The binder, a nanobody, covers a surface made of C-terminal loops and a short stretch of helix on a WSC domain-containing protein from Nectriaceae. All structures and binding outcomes here are predictions, obtained by scoring modelled interfaces, and none is measured.

Target sequence: MKISFVPLAFVAALAGFGEARNCTPKLDHCGHFLLDIGKYYSTISDELTRATKATCFKKSQINDALFSCGPNGTIKFKKYCKNGCQVGAMGKHDYCWT

Starting nanobody: QVQLVESGGGLVQAGGSLRLSCAASGRTLNSYVVGWFRQAPGKERESVAAINALGGNTHYADSVKGRFTISRDNSKNTVYLQMNSLKPEDTAVYYCAATTASSRRFGDGYAYWGQGTQVTVSS

In silico complex, binder last:
Amino acid sequence: MKISFVPLAFVAALAGFGEARNCTPKLDHCGHFLLDIGKYYSTISDELTRATKATCFKKSQINDALFSCGPNGTIKFKKYCKNGCQVGAMGKHDYCWT
Amino acid sequence: QVQLVESGGGLVQAGGSLRLSCAASGRTLNSYVVGWFRQAPGKERESVAAINALGGNTHYADSVKGRFTISRDNSKNTVYLQMNSLKPEDTAVYYCAATTASSRRFGDGYAYWGQGTQVTVSS
């Protein structure tokens, strides 16, 4: 068994991707969960602007918004959670507190 | 860090009631979100109810809404699931689980799980 050199381009690409990921298709996610798993700030801001027509958002509006996840990390705004948004169990929907 | 033990399961006739308890040791539950889950034979584990840290806000699965009530008693470091109007389809092993506010990180989910308590509802 030989250890092969990995091309510099492969090493650079692999080094950059350990923690960030797309949302899980067909699941609902809290904004704060999306921010934790990947680079979702601009995606959330753009989708909230499309859905609500507002151009600025408080941290709480971003964190406690609920989104549906689509293919390739796309999201669609569902609602703001007035009582906060809770991350569900692994593989299950996130949800708004009632 | 926190250990959870469920109790209060048993055999009950349809239409009856049970109260499950989730007692914690090691740390207080007042900074944790606590959820109840259940798993029937041959089925995936499903969420039943959840209660937020400190606040008394709740969430319920549609199949139990109006029949089950989650609550907490901080003086006893315990979370309860009051189950009323029980049906045979409520038969399952019931688990409590806890997660912290810091569980917003990658790989989050419920980090602490009890061993489960059997609930059997006969017709």
């Amino acid at each position: 068994m030989k250890i092969s050199f990995v091309p510099l381009a492969f090493v650079a690409a692999l080094a950059g991707f350990g923690e960030a990921r797309n949302c899980t298709p067909k699941l609902d996610h809290c904004g704060h969960f999306l921010l934790d798993i990947g680079k979702y700030y601009s995606t959330i801001s753009d989708e909230l602007t499309r859905a609500t027509k507002a151009t600025c958002f408080k941290k709480s509006q971003i964190n406690d918004a609920l989104f549906s996840c689509g293919p390739n990390g796309t999201i669609k705004f569902k609602k703001y959670c007035k009582n906060g948004c809770q991350v569900g169990a692994m593989g299950k929907h996130d949800y708004c507190w009632t | 860090q926190v250990q959870l033990v469920e109790s209060g399961g048993g055999l009950v006739q349809a239409g009856g009631s049970l109260r499950l308890s989730c007692a914690a040791s090691g740390r207080t539950l007042n900074s944790y979100v606590v959820g109840w889950f259940r798993q029937a034979p041959g089925k995936e584990r499903e969420s039943v109810a959840a209660i937020n840290a400190l606040g008394g806000n709740t969430h319920y699965a549609d199949s139990v809404k109006g029949r089950f009530t989650i609550s907490r008693d901080n003086s006893k470091n315990t979370v309860y699931l009051q189950m009323n109007s029980l049906k045979p389809e409520d038969t399952a092993v019931y688990y409590c689980a806890a997660t912290t506010a810091s569980s917003r990180r990658f790989g989050d989910g419920y980090a602490y799980w009890g061993q489960g308590t059997q609930v059997t509802v006969s017709s």

Numbering is sequential along each chain, not by an antibody scheme. At the start, binder Val33 in CDR1 and Ala50, Asn52, Asn57 and His59 in CDR2 surround target Trp97, while CDR3 reaches target His32, Ile37 and Ala89. Each step edits the template, meaning the best design so far, and is compared with it. All edits are in the binder.

Step 1 makes T100P and F106R in CDR3. Thr100 has no lasting target contact, and Phe106 rests on target Ile37. The variant outperforms the start in silico and becomes the template. The pose shifts: Arg106 lies against target Phe33, Val87, Gly88 and Met90, hydrogen-bonds to the backbone of Gly88 and Ala89, and forms a salt bridge with Asp94. Binder Asn57 and Asp108 gain contacts, while framework Phe37 and Glu44 lose theirs. Arginine's long stem and polar tip plausibly suit this loop, although Pro100, still without contact, could help by stiffening CDR3.

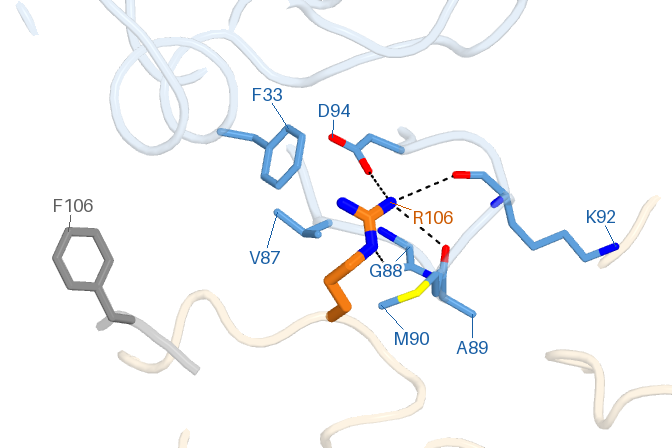
F106R near target Phe33, Met90 and Asp94, with the old binder overlaid on the new pose (old side chain gray, new orange, target blue). Here and below, any dashes link polar atoms that lie close in one sampled model; a bond that most other predictions lack is treated as absent in the text.

Step 2 combines N30I, N52K, T58Y and A111D. Asn30 and Ala111 make no persistent contact, Asn52 touches target Trp97, and Thr58 pairs its backbone with that of target Thr98. The edits are predicted to boost binding, and all are carried forward. Lys52 stays on Trp97 and adds a hydrogen bond to the target Asn83 backbone, while Tyr58 keeps the pairing and packs against Thr98. Ile30 and Asp111 make no lasting contact. In CDR3, Arg105 and Gly107 gain backbone hydrogen bonds to target Gln86 and Val87, though Arg106 loses its salt bridge. The longer CDR2 side chains may explain the gain, but the credit cannot be divided here.

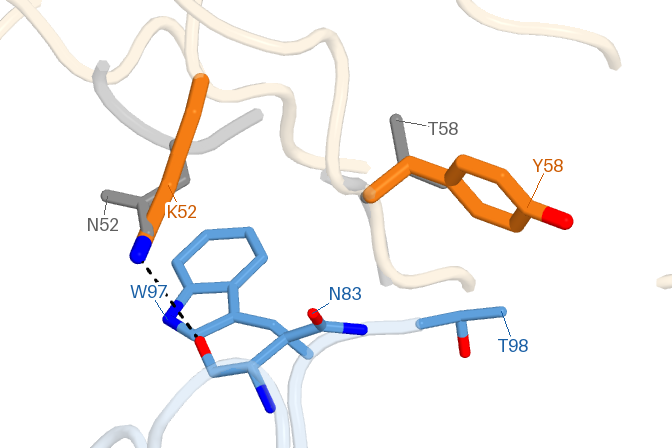
T58Y and N52K beside target Asn83, Trp97 and Thr98.

Step 3 introduces A50M, N57Q, Y58F and D108E. Ala50 sits against target Trp97, Asn57 contacts Asn83, Trp97 and the Thr98 backbone, Tyr58 holds Thr98, and Asp108 touches Ala89. By the model, this variant is far less likely to bind, and it has no reliable placement. Longer side chains at 50 and 57 may crowd the tryptophan.

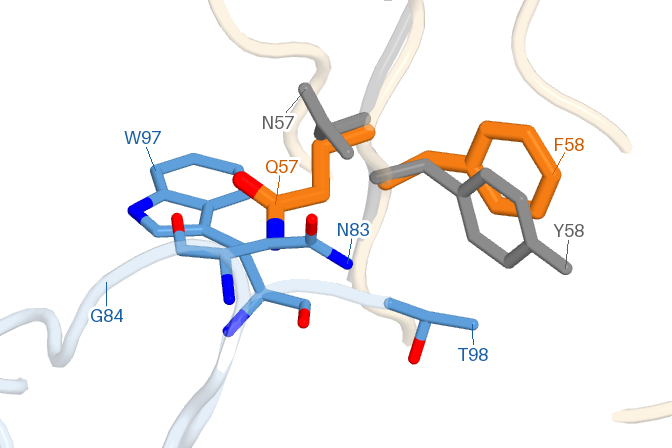
N57Q and Y58F overlaid on the template pose, near target Asn83, Trp97 and Thr98.

Step 4 pairs K52L with R104S. Lys52 spans target Asn83 and Trp97, and Arg104 in CDR3 leans on His32 in the target helix. The result is far inferior by the score, with no dependable pose. Leucine cannot donate lysine's hydrogen bond, and serine may be too short to reach the helix, so either edit could be responsible.

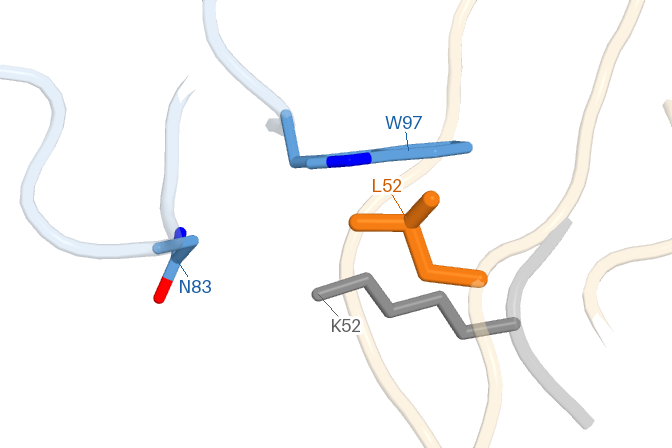
K52L overlaid on the template pose, beside target Asn83 and Trp97.

In step 5 the edits are I51Y and G107A. Ile51 only grazes target Trp97, whereas Gly107 forms backbone hydrogen bonds with target Val87 and Gly88. The pair underperforms in silico. Tyr51 remains marginal, and Ala107 keeps the Val87 bond but merely packs against Gly88. The lost bond may matter, as may fitting a ring at 51.

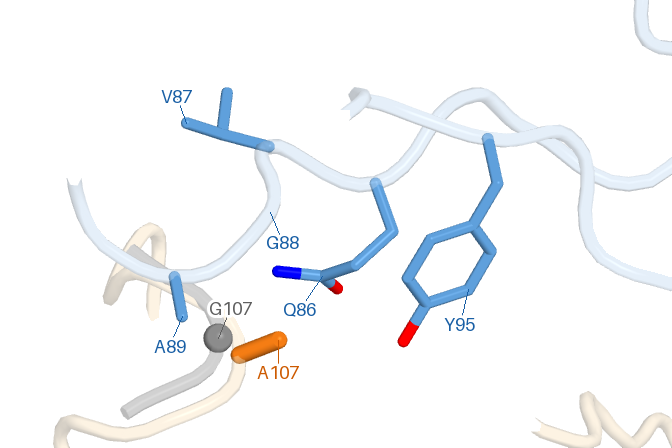
G107A beside target Val87 and Gly88.

Step 6 changes the same residues, Ile51 at the edge of Trp97 and the backbone-bonded Gly107, through I51T and G107L. Predicted binding diminishes sharply. Thr51 still only brushes Trp97, Leu107 lies against target Gln86 and Tyr95 without either backbone bond, and binder Asn57 leaves Trp97. The new packing may be a poor trade for backbone pairing, though I51T could also contribute.

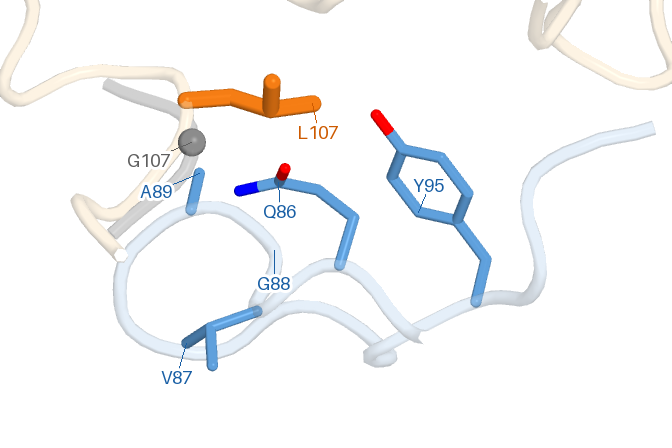
G107L among target Gln86, Val87, Gly88 and Tyr95.

Step 7 brings together K52I, Y58K, R104H and R106V. Lys52 contacts target Asn83 and Trp97, Tyr58 contacts Thr98, Arg104 meets His32, and Arg106 lies on Phe33, Val87 and Met90. The variant falls far below the template by the score. The model cannot place it with confidence, perhaps because both CDR2 and CDR3 lose long side chains that reach the target.

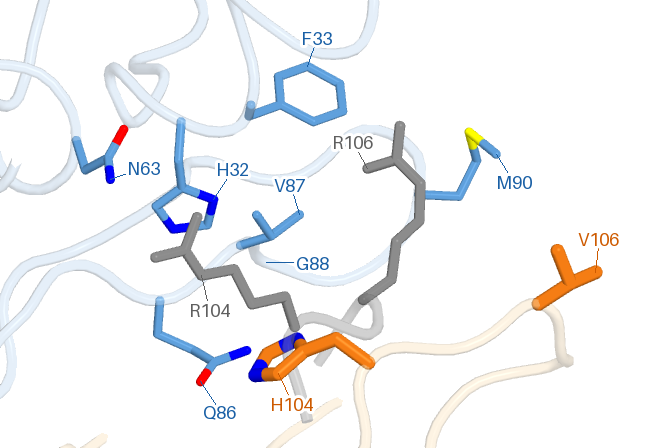
R104H and R106V overlaid on the template pose, near target His32, Phe33, Val87 and Met90.

Step 8 applies H59L and R106D. His59 rests against target Tyr95 and Trp97, and Arg106 against Phe33, Val87 and Met90. Binding becomes much less likely by the model, which finds no trustworthy arrangement. Leucine removes a ring from an aromatic cluster, and aspartate puts a short, charged group by a largely nonpolar patch. Both are plausible costs.

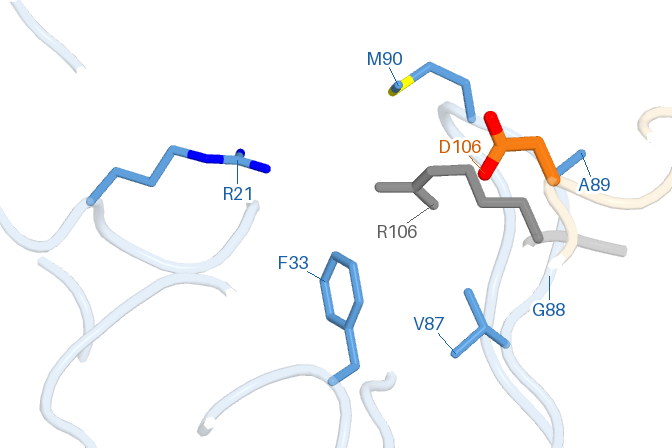
R106D with target Phe33, Val87 and Met90.

Step 9 consists of A50G, I51T, Y58K and R105I. Ala50 touches target Trp97, Ile51 skims it, Tyr58 holds Thr98, and the Arg105 backbone bonds to Gln86. This set underperforms heavily in silico and yields no credible pose. Losing the alanine methyl and tyrosine ring may loosen CDR2's hold, but no single edit can be blamed.

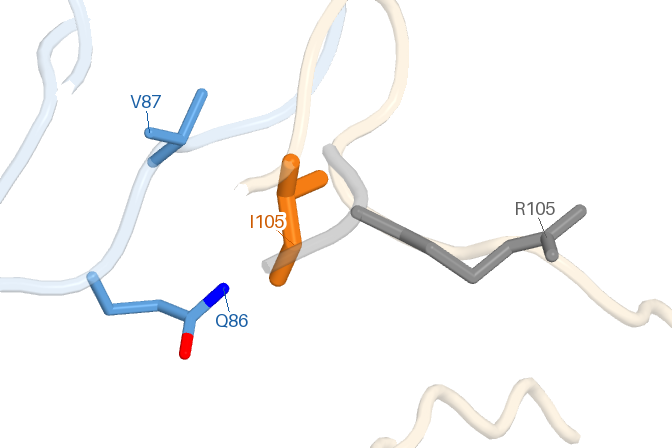
R105I near target Gln86 and Val87.

Step 10 alters neighbours in CDR2 with N57S and Y58T. Asn57 touches target Asn83 and Trp97 and bonds to the backbone of Thr98, the residue under Tyr58. The edits are predicted to diminish binding greatly. Ser57 retains only Asn83, and Thr58 keeps backbone bonding without the packing. The smaller side chains appear to leave the target's C-terminus poorly covered.

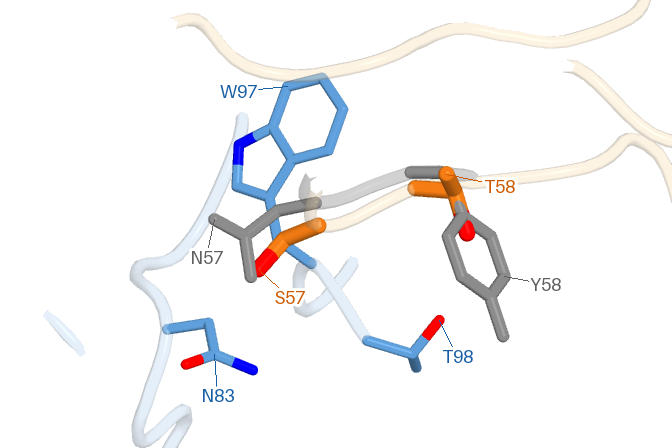
N57S and Y58T beside target Asn83, Trp97 and Thr98.

Step 11 tests I51M and D108I. Ile51 is peripheral to target Trp97, and Asp108 sits against Ala89. By the score, the variant is inferior. Met51 stays peripheral, Ile108 scarcely reaches Ala89, and the binder loses the Asn57 contact with Trp97 and the Arg105 bond to Gln86. A branched, nonpolar residue at 108 may seat CDR3 less well, though its effect is not isolated.

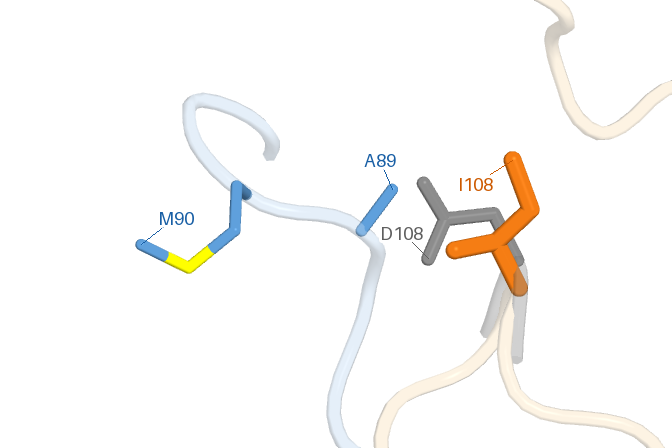
D108I beside target Ala89 and Met90.

Step 12 makes V33W and A50W, replacing small residues that both touch target Trp97. The model rates the variant far less likely to bind and settles on no convincing pose. The added indole rings probably fill the space that the target's own tryptophan needs.

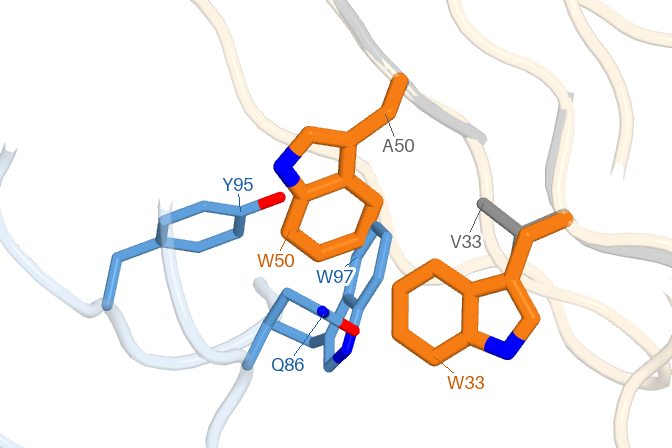
A50W and V33W overlaid on the template pose, near target Gln86, Tyr95 and Trp97.

Step 13 is G107I alone, at the glycine whose backbone pairs with target Val87 and Gly88. Predicted binding is essentially unchanged, and the template stays. Ile107 keeps the Val87 bond and packs against Gln86, Gly88 and Ala89, which may offset the lost Gly88 bond. Bulk is thus tolerated here, so the losses in steps 5 and 6 may owe something to position 51.

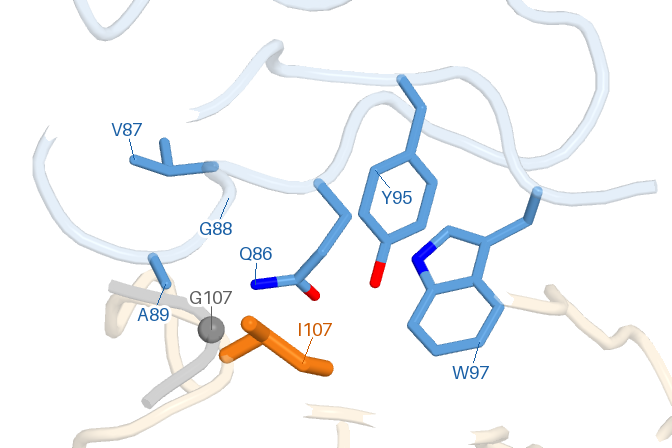
G107I among target Gln86, Val87, Gly88 and Ala89.

Step 14 joins R105L and R106H. Arg105 bonds through its backbone to target Gln86, and Arg106 covers Phe33, Val87 and Met90. The template outperforms this variant in silico. Leu105 touches target Asp36 instead of Gln86, His106 makes only glancing contact with Gln86 and Val87, and binder Asn57 leaves Trp97. Histidine seems too short to replace arginine's packing, although the lost bond at 105 may also count.

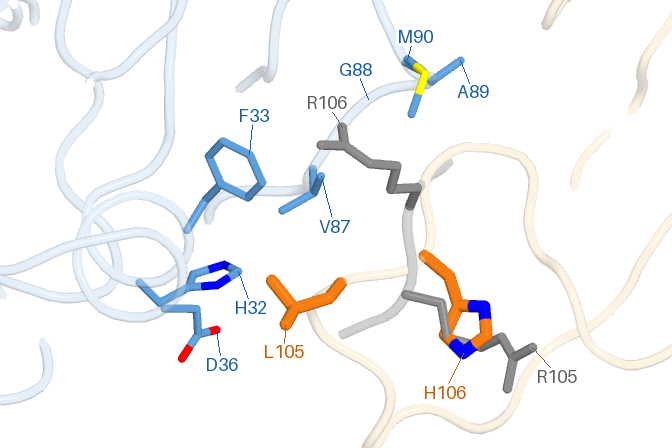
R106H and R105L near target Phe33, Asp36, Val87 and Met90.

Step 15 makes V33R, where the valine borders target Trp97. The variant is about level with the template by the score and is not kept. Arg33 retains Trp97 and reaches Gln86, while binder Asn57 gains target Thr98 and Asp108 gains Gly88. However, CDR3 loses its bond to Gln86 and its bond and packing with Val87. Gains and losses appear to cancel.

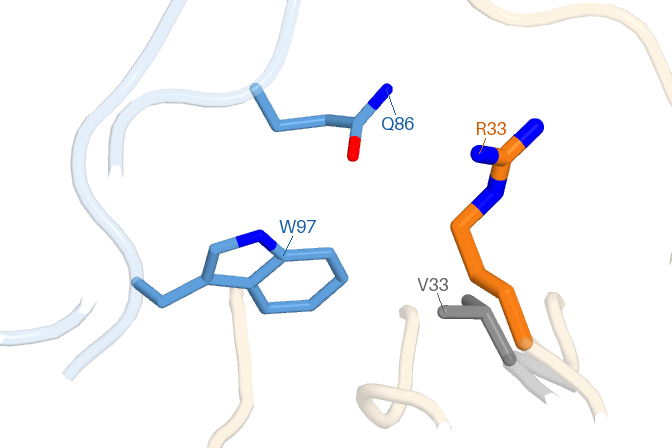
V33R beside target Gln86 and Trp97.

Step 16 is D108S, shortening the residue that touches target Ala89. The edit is predicted to diminish binding. Ser108 has no lasting contact, and the backbone bonds from binder Arg105 to target Gln86 and from Gly107 to Val87 disappear. Aspartate may therefore help hold the neighbouring stretch of CDR3 in place.

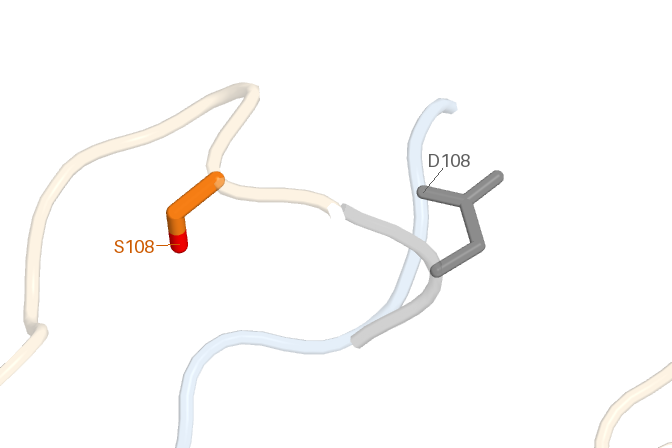
D108S with the old binder overlaid on the new pose, and no target residue near enough to draw.

Step 17 makes Y58T alone, reverting the tyrosine that both packs and pairs backbones with target Thr98. The reversion is less likely to bind, by the model. Thr58 preserves backbone bonding but loses the packing, which suggests that the ring itself is useful. The larger drop in step 10 implies an added cost from N57S.

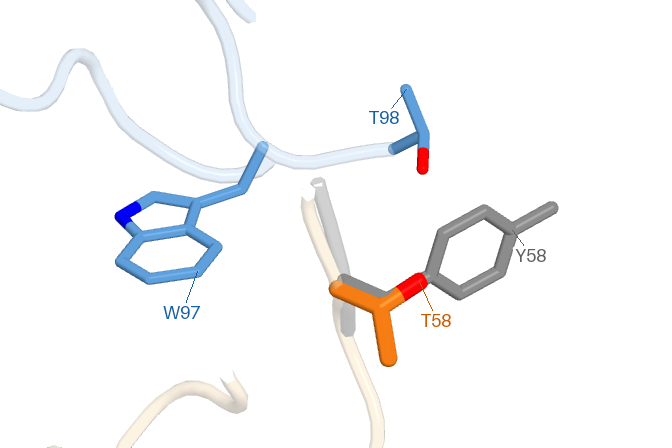
Y58T beside target Trp97 and Thr98.

Step 18 introduces I51F and H59F. Ile51 has only slight contact with target Trp97, while His59 lies against Tyr95 and Trp97. The pair underperforms by a wide margin in silico, and its placement is uncertain. An aromatic ring at 59 may not suffice without histidine's polarity, or Phe51 may distort CDR2.

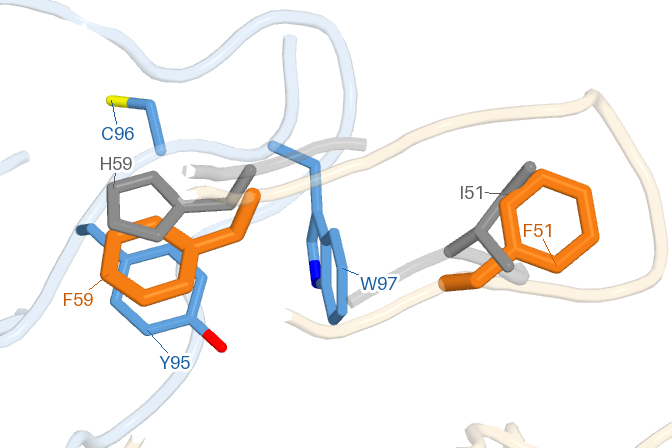
H59F and I51F near target Tyr95, Cys96 and Trp97.

Step 19 is R105F, at an arginine that engages target Gln86 only through its backbone. This variant is superior by the score and becomes the template. Phe105 keeps the hydrogen bond and adds packing against Gln86, although binder Asn57 loses Trp97. A flat ring laid against the glutamine probably makes better use of the position.

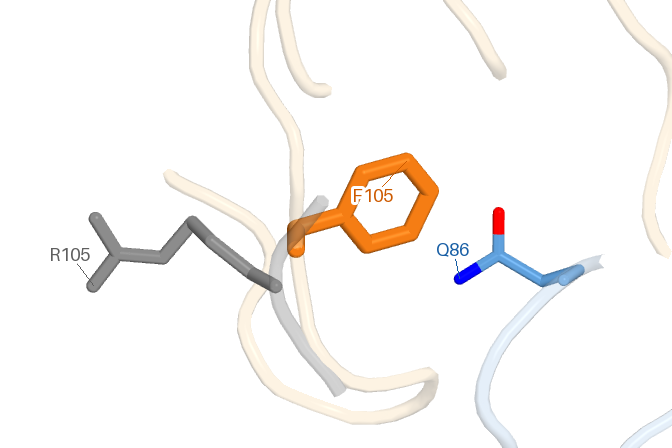
R105F beside target Gln86.

The step 19 design is the overall best, carrying N30I, N52K, T58Y, T100P, R105F, F106R and A111D. It is far more likely to bind than the start, by the model, though its interface is predicted with only moderate confidence. Here binder Arg104 also forms a salt bridge with target Asp36, and Arg106 packs only against Met90.

Final sequence: QVQLVESGGGLVQAGGSLRLSCAASGRTLISYVVGWFRQAPGKERESVAAIKALGGNYHYADSVKGRFTISRDNSKNTVYLQMNSLKPEDTAVYYCAATPASSRFRGDGYDYWGQGTQVTVSS

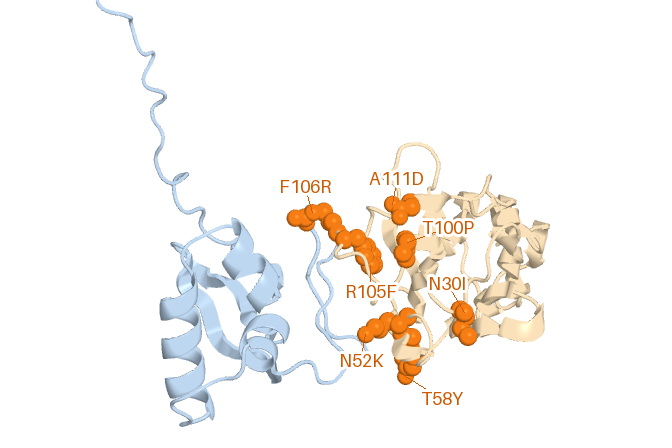
The final complex, with the target pale blue, the binder pale orange and side chains that differ from the start as orange spheres.

The predictions favor a binder that surrounds target Trp97 while leaving it room. Binder Val33 and a small Ala50 border the ring, Lys52 lies along it and bonds to the Asn83 backbone, and His59 meets both Trp97 and Tyr95. Target Thr98 is best served by hydrogen bonds from Asn57 and the Tyr58 backbone, with tyrosine adding packing that threonine lacks.

Along the target loop from Gln86 to Met90, the predictions favor backbone hydrogen bonds supported by side-chain packing: an aromatic residue at binder position 105, a long arginine at 106, glycine at 107 (isoleucine does about as well) and aspartate at 108. Arg104 supplies reach and positive charge toward His32 and Asp36 in the target helix.

They disfavor threonine at 58 and serine at 108, each tested alone. On weaker evidence from combined edits, they also disfavor bulk at 50, shorter side chains at 52, 57, 104 and 106, and replacement of Ile51 or His59.